The target is a DUF1476 family protein from Rhodospirillales, and the sequence used here may be just one domain of it. The site is a helical surface that mixes nonpolar side chains with lysines, arginines and glutamates. The binder is a nanobody (VHH) of 120 residues.

Target sequence: MTGNDNAFDDRKKSQEAKYKMDEERQFKLRARRNKLLGLWAAAQMGLSDAEAAEFAKEAVMIGLEAPNDEQFILRLCKRAGEIDESRLVEELSRAEEQAEKQIAAEFPTALDTDHEQVGG

Starting nanobody: EVQLVESGGGLVQPGGSLTLSCAASGFTFSSSIMAWYRQAPGKKRELVAGVLSSGSTSYMDSVKGRFTISRDNAKNSVYLQMNSLRAEDTAVYYCAAFEFLSGGDFKIYWGQGTLVTVSS

Numbering runs sequentially along each chain and follows no antibody scheme. All structures and binding outcomes here are computational predictions, not experimental measurements.

At the start, the nanobody's CDR1 and CDR2 sit around target K57, E58 and M61, while CDR3 reaches across to target F27, A31 and K35. Framework residues Y37, L47 and W110 also take part. Each variant is made from the working design, meaning the best so far, and compared with it. Replacements are always in the binder.

## Variant 1: F98Y

F98Y, in CDR3, is expected to hurt binding. Binder F98 rests against target F27 and L64, both nonpolar. Tyrosine adds a hydroxyl that may be costly to bury there without a hydrogen-bond partner. The model cannot place the variant reliably, so this is an inference from the old contacts.

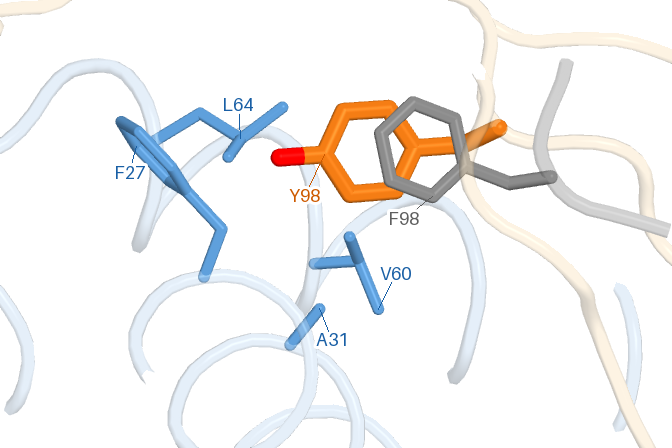
F98Y is shown with the old side chain in gray, the new one in orange, and target F27, A31, V60 and L64 in blue. Each close-up shows one of several predicted models, with close polar atoms joined by dashes; the discussion ignores those that don't recur across predictions.

## Variant 2: S54G+I108V

With S54G+I108V, predicted affinity is lower. Binder S54 in CDR2 only grazes target E54, while I108 in CDR3 lies against target F27. Glycine could loosen its loop, and valine offers the target's ring less surface. No dependable structure emerges, and the two effects cannot be separated.

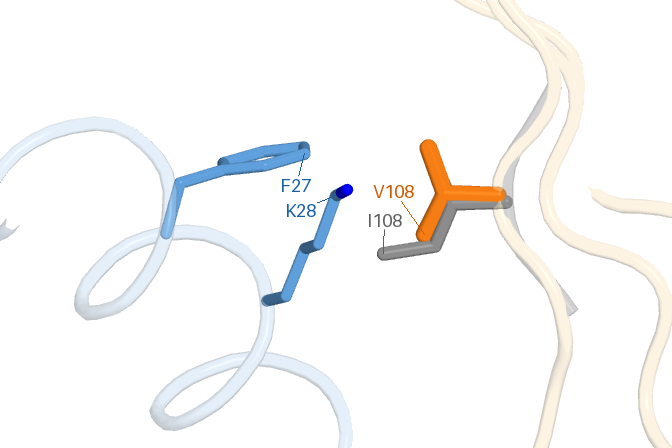
I108V is shown near target F27 and K28, with the variant overlaid on the earlier design's pose.

## Variant 3: S53K

S53K, in CDR2, brings a large predicted loss. The serine makes light contact with target E54 and K57. A lysine might pair with the glutamate, but it also brings bulk and positive charge near the target's own lysine. Crowding or repulsion is plausible, though there is no trustworthy pose to check against.

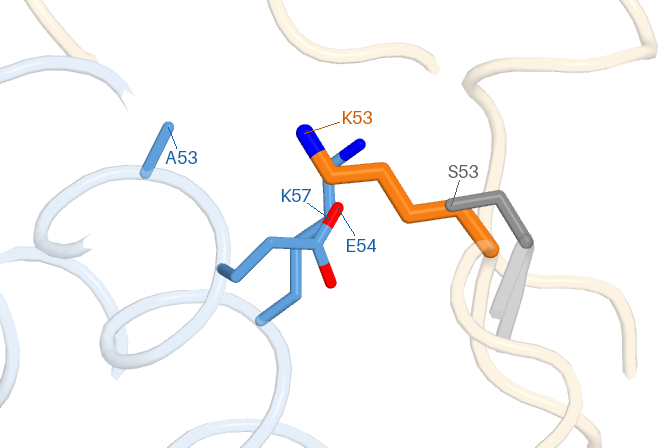
S53K is shown near target A53, E54 and K57, with the variant overlaid on the earlier design's pose.

## Variant 4: I33Y+G50K

The I33Y+G50K variant is less likely to bind, by the model. Binder I33 in CDR1 fits against target K57, V60 and M61, and G50 in CDR2 just reaches that same methionine. Both replacements add considerable volume around one target residue, which may overfill the space. The variant's placement is uncertain, and this pair alone cannot assign the blame.

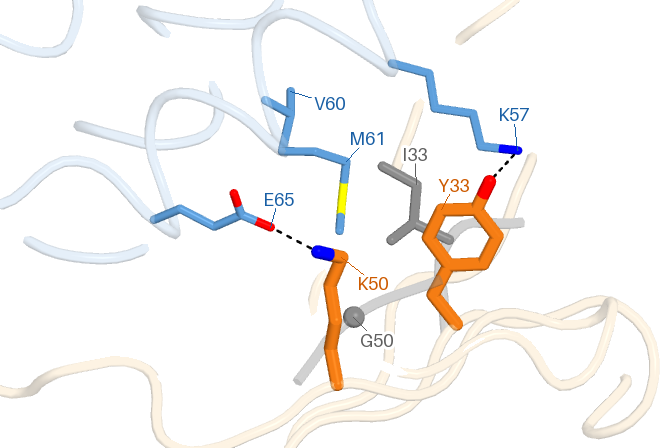
I33Y+G50K is shown with target K57, V60, M61 and E65.

## Variant 5: I33Y

For I33Y alone, the predicted effect is negative. Tyrosine is therefore unfavorable even without the lysine at binder position 50. Again the model settles on no reliable arrangement, but the patch formed by target K57, V60 and M61 probably suits a compact aliphatic group better than a large ring with a polar tip. The starting nanobody remains the working design.

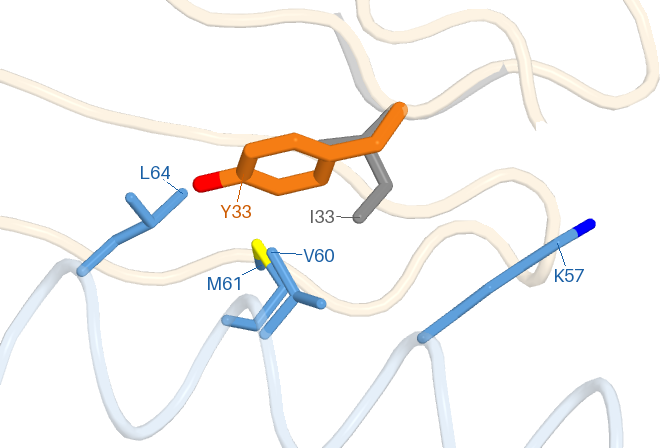
I33Y is shown beside target K57, V60, M61 and L64, with the variant overlaid on the earlier design's pose.

## Variant 6: S31N

S31N, in CDR1, gives a large predicted gain. The serine hydrogen-bonds to target K57 through its backbone, whereas asparagine can engage that lysine with its side-chain amide, whose oxygen is a good acceptor.

Contacts also change further away. Binder S56 gains a hydrogen bond to target E58, binder D105 forms a salt bridge with target K28, and the backbone of binder G104 switches from target K35 to R32. Packing is lost between binder I33 and target K57, and between binder Y37 and target F27. The benefit may reflect this wider adjustment as well as the local bond. S31N is carried forward.

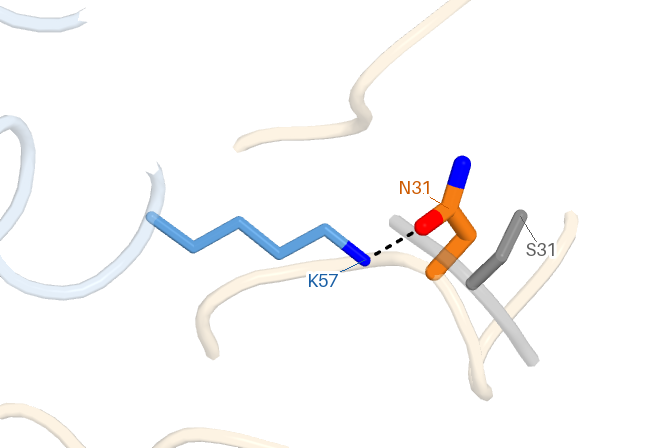
S31N is shown next to target K57.

## Variant 7: F106I

Predicted affinity is higher with F106I, in CDR3. In the working design, the phenylalanine leans on target A31. Isoleucine contacts both A31 and K35 and adds a backbone hydrogen bond to target K28, although a bond between binder S54 and target E54 disappears. The smaller, branched side chain may let the loop sit more closely along the helix. The working design becomes S31N+F106I.

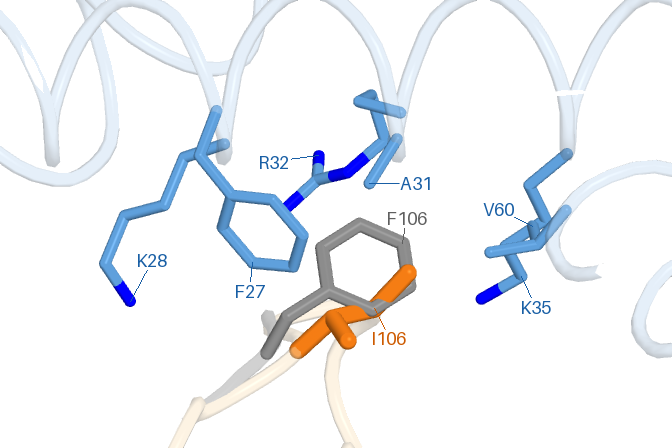
F106I is shown among target F27, K28, A31, R32, K35 and V60.

## Variant 8: D105A

D105A, in CDR3, leaves predicted affinity essentially unchanged. The aspartate has a salt bridge to target K28 but also lies near the negative charge of target E106. Alanine gives up both, merely brushing target R32, K35 and E106, so the lost attraction and the relieved repulsion may roughly cancel. The working design keeps D105.

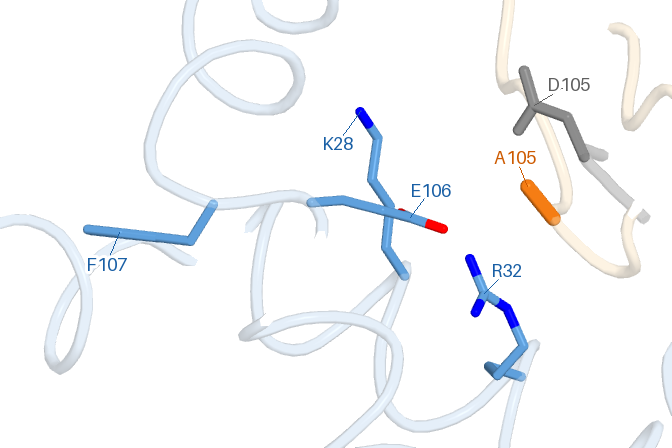
D105A is shown with target K28, R32, E106 and F107.

## Variant 9: F100L

F100L, in CDR3, is expected to hurt badly. The phenylalanine spans target K35, K57 and V60, whereas leucine retains only a glancing contact with K57. Lysines have long hydrocarbon stems, and together with the valine these probably make a seat that needs a broad ring to fill it. Binder S54 regains its hydrogen bond to target E54, but that does not compensate.

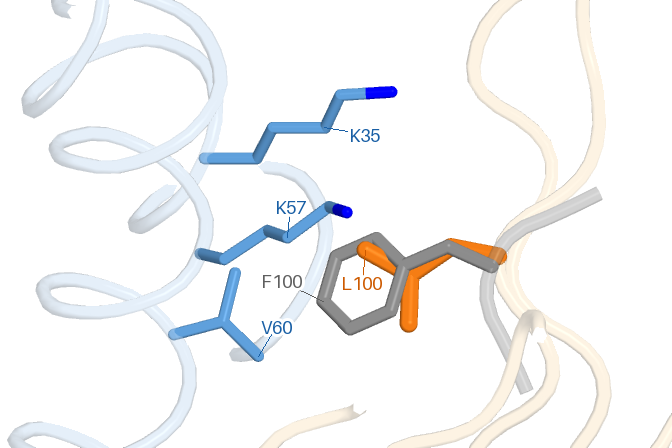
F100L is shown with target K35, K57 and V60.

## Variant 10: L101P

The predicted effect of L101P, in CDR3, is negative. Neither residue touches the target consistently, and binder W110 even gains packing against target F27, so the contacts do not explain the result. Proline restricts the backbone and removes an amide hydrogen, which could disturb the loop next to binder F100.

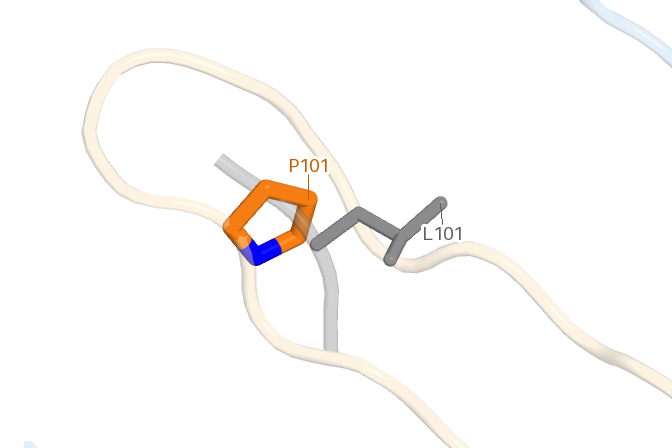
L101P is shown with no target residue near enough to be drawn.

## Variant 11: I106Y

I106Y makes the nanobody far less likely to bind, by the model. Isoleucine sits against target A31 and K35 with its backbone bonded to target K28, while the tyrosine variant has no convincing docked arrangement. Taken with the earlier comparison to phenylalanine, this suggests that an aromatic ring is too bulky for a close fit here.

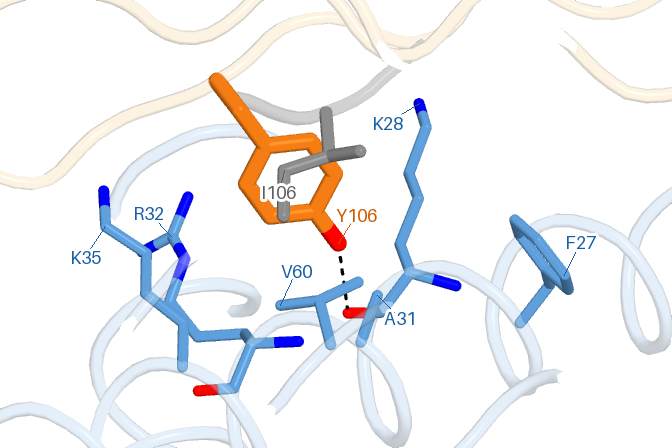
I106Y is shown among target F27, K28, A31, R32, K35 and V60.

## Variant 12: L52R+I106M

L52R+I106M produces a large predicted loss. In CDR2, binder L52 covers target K57, E58 and M61. Arginine keeps M61 and forms a salt bridge with E58, but no longer covers K57. In CDR3, methionine still contacts target A31 and K35, while its backbone bond moves from target K28 to R32.

Binder K44 and W110 gain packing with target E23 and F27, respectively, while binder L47 and S58 lose theirs with target E65 and M61. The new salt bridge apparently cannot offset the altered fit, but neither replacement is isolated as the cause.

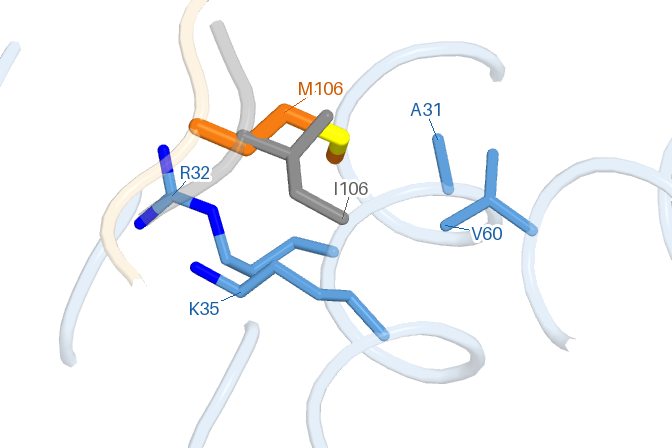
I106M is shown near target A31, R32, K35 and V60, with the old binder overlaid on the new pose.

## Variant 13: N31H+D105M

With N31H+D105M, predicted affinity is much lower. Histidine in CDR1 loses the asparagine's hydrogen bond and scarcely reaches target K57. Methionine in CDR3 lies against target E106 without charge repulsion, but cannot keep the salt bridge to target K28. Since removing that charge with alanine is predicted to be neutral, N31H is the likelier cause, although methionine's bulk could carry its own cost.

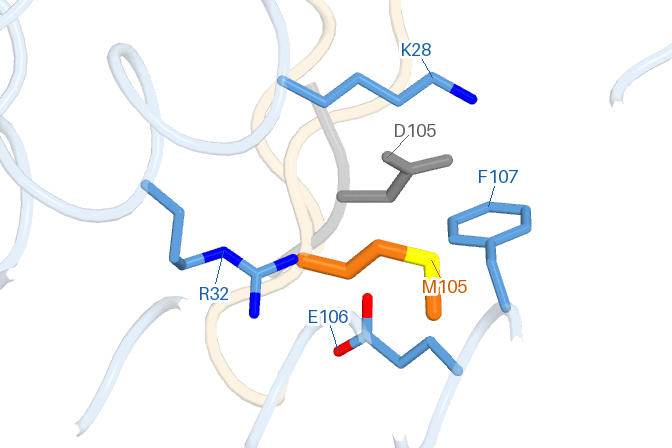
D105M is shown with target K28, R32, E106 and F107.

## Variant 14: I33L+S56R

I33L+S56R is expected to help. In CDR1, leucine keeps the contact with target M61 and trades V60 for L64, a change of shape without tyrosine's extra volume. In CDR2, serine only skims the surface, whereas arginine lies along target E58 and M61. Its long stem and positive charge plausibly suit that pair, despite the nearby target R79.

In CDR3, the backbones of L101, G103 and D105 gain hydrogen bonds to target K35. A close approach between binder D61 and target E65, both negative, also disappears. The credit cannot be divided between the replacements, and both join the working design.

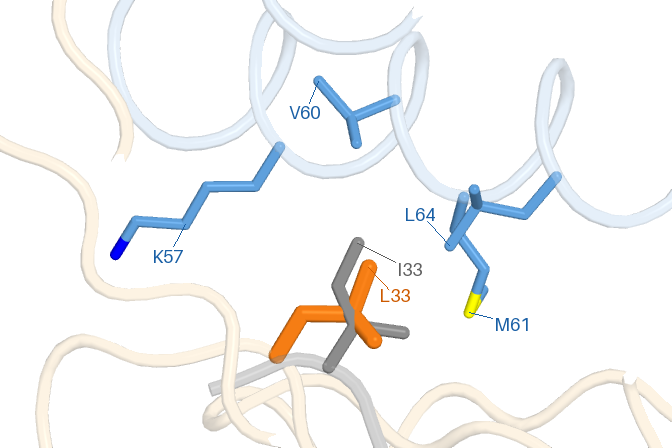
I33L is shown with target K57, V60, M61 and L64.

## Variant 15: L101Q

L101Q, in CDR3, has a strongly negative predicted effect. The backbone bonds from binder positions 101, 103 and 105 to target K35 are lost, and one from G104 appears instead. Binder K107 also ends up near the like charge of target K28. Because leucine's contact is through its backbone, its side chain probably matters by supporting the loop's shape, which would also fit the proline result.

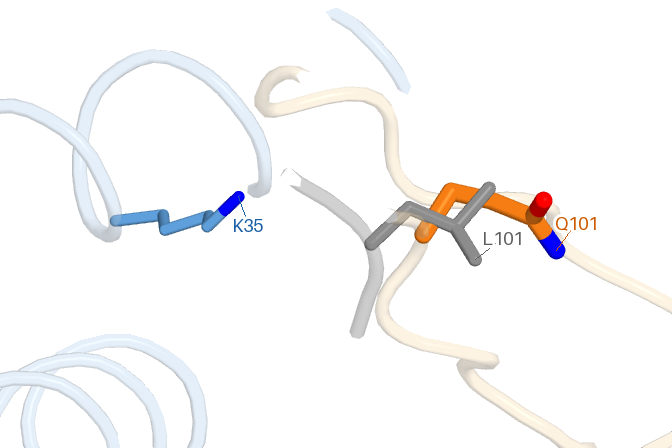
L101Q is shown next to target K35.

## Variant 16: G50T+F100L

By the model, G50T+F100L is much less likely to bind. Threonine in CDR2 finds no lasting contact, where glycine lightly touches target M61. Leucine in CDR3 contacts target K57 and M61, giving up the ring's hold on K35 and V60.

The whole binder shifts. Its D105 gains a salt bridge to target K35, but its N31 loses the bond to target K57, and its L33 and L47 come away from target M61 and L64. F100L alone brings a large predicted loss in an earlier background and could account for this, leaving the effect of G50T unknown.

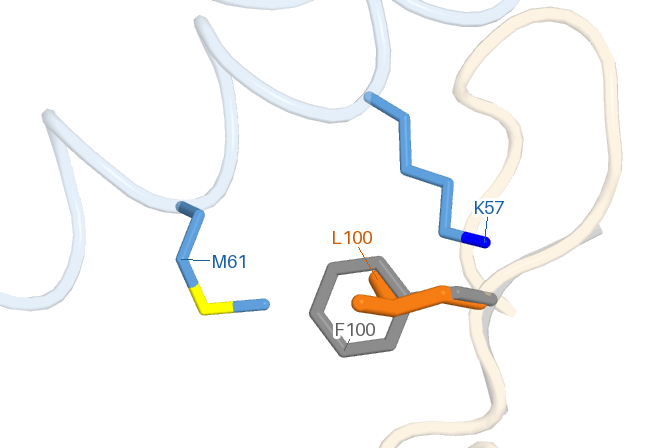
F100L is shown near target K57 and M61, with the old binder overlaid on the new pose.

## Variant 17: I106Y

I106Y, now in the design carrying I33L+S56R, gives a large predicted loss. Tyrosine keeps the contact with target A31 but not with K35. That lysine also loses its packing with binder F100 and its bond to the L101 backbone, and binder L33 parts from target L64. The ring seems to disrupt the fit of CDR3 around the lysine, consistent with the other aromatic results at this position.

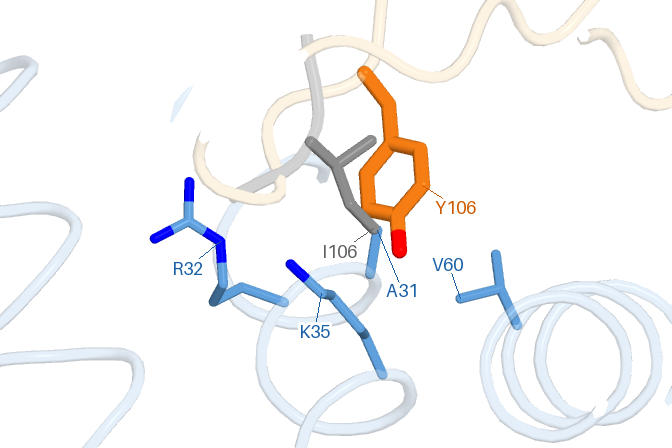
I106Y is shown with target A31, R32, K35 and V60.

## What the predictions favor

The best design overall is variant 14, which carries S31N+I33L+S56R+F106I. Its predicted binding is far better than that of the start, and its interface is modelled with confidence.

Final sequence: EVQLVESGGGLVQPGGSLTLSCAASGFTFSNSLMAWYRQAPGKKRELVAGVLSSGRTSYMDSVKGRFTISRDNAKNSVYLQMNSLRAEDTAVYYCAAFEFLSGGDIKIYWGQGTLVTVSS

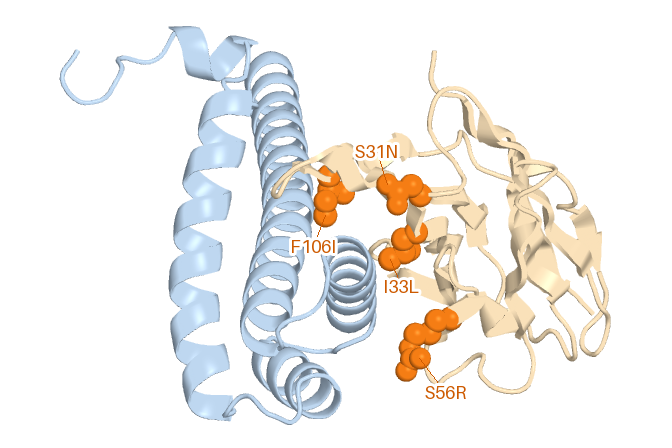
The final complex is shown with the target in pale blue, the binder in pale orange, and the side chains of S31N+I33L+S56R+F106I as orange spheres.

The predictions favor a binder that covers the nonpolar surface and offers hydrogen bonds to target K35 and K57. Binder Y37, F98, I108 and W110 gather around target F27, while binder L33, L47, L52 and S58 cover the region of target M61, L64 and E65. Several of these roles rest on the modelled structure alone.

The clearest preferences in the binder are asparagine at 31 to bond with target K57, phenylalanine at 100 to span both lysines and target V60, and a compact, branched isoleucine at 106 against target A31 and K35. Leucine is favored at 101, probably for loop shape. Leucine at 33 and arginine at 56 are supported as a pair, and the charge at 105 appears dispensable in the background where it is changed alone.

The predictions argue against tyrosine at binder positions 33, 98 and 106, lysine at 53, leucine at 100, and proline or glutamine at 101. They favor matching side-chain size to each spot and keeping CDR3 fitted around target K35, and an added salt bridge is no guarantee of higher predicted affinity when packing is lost with it.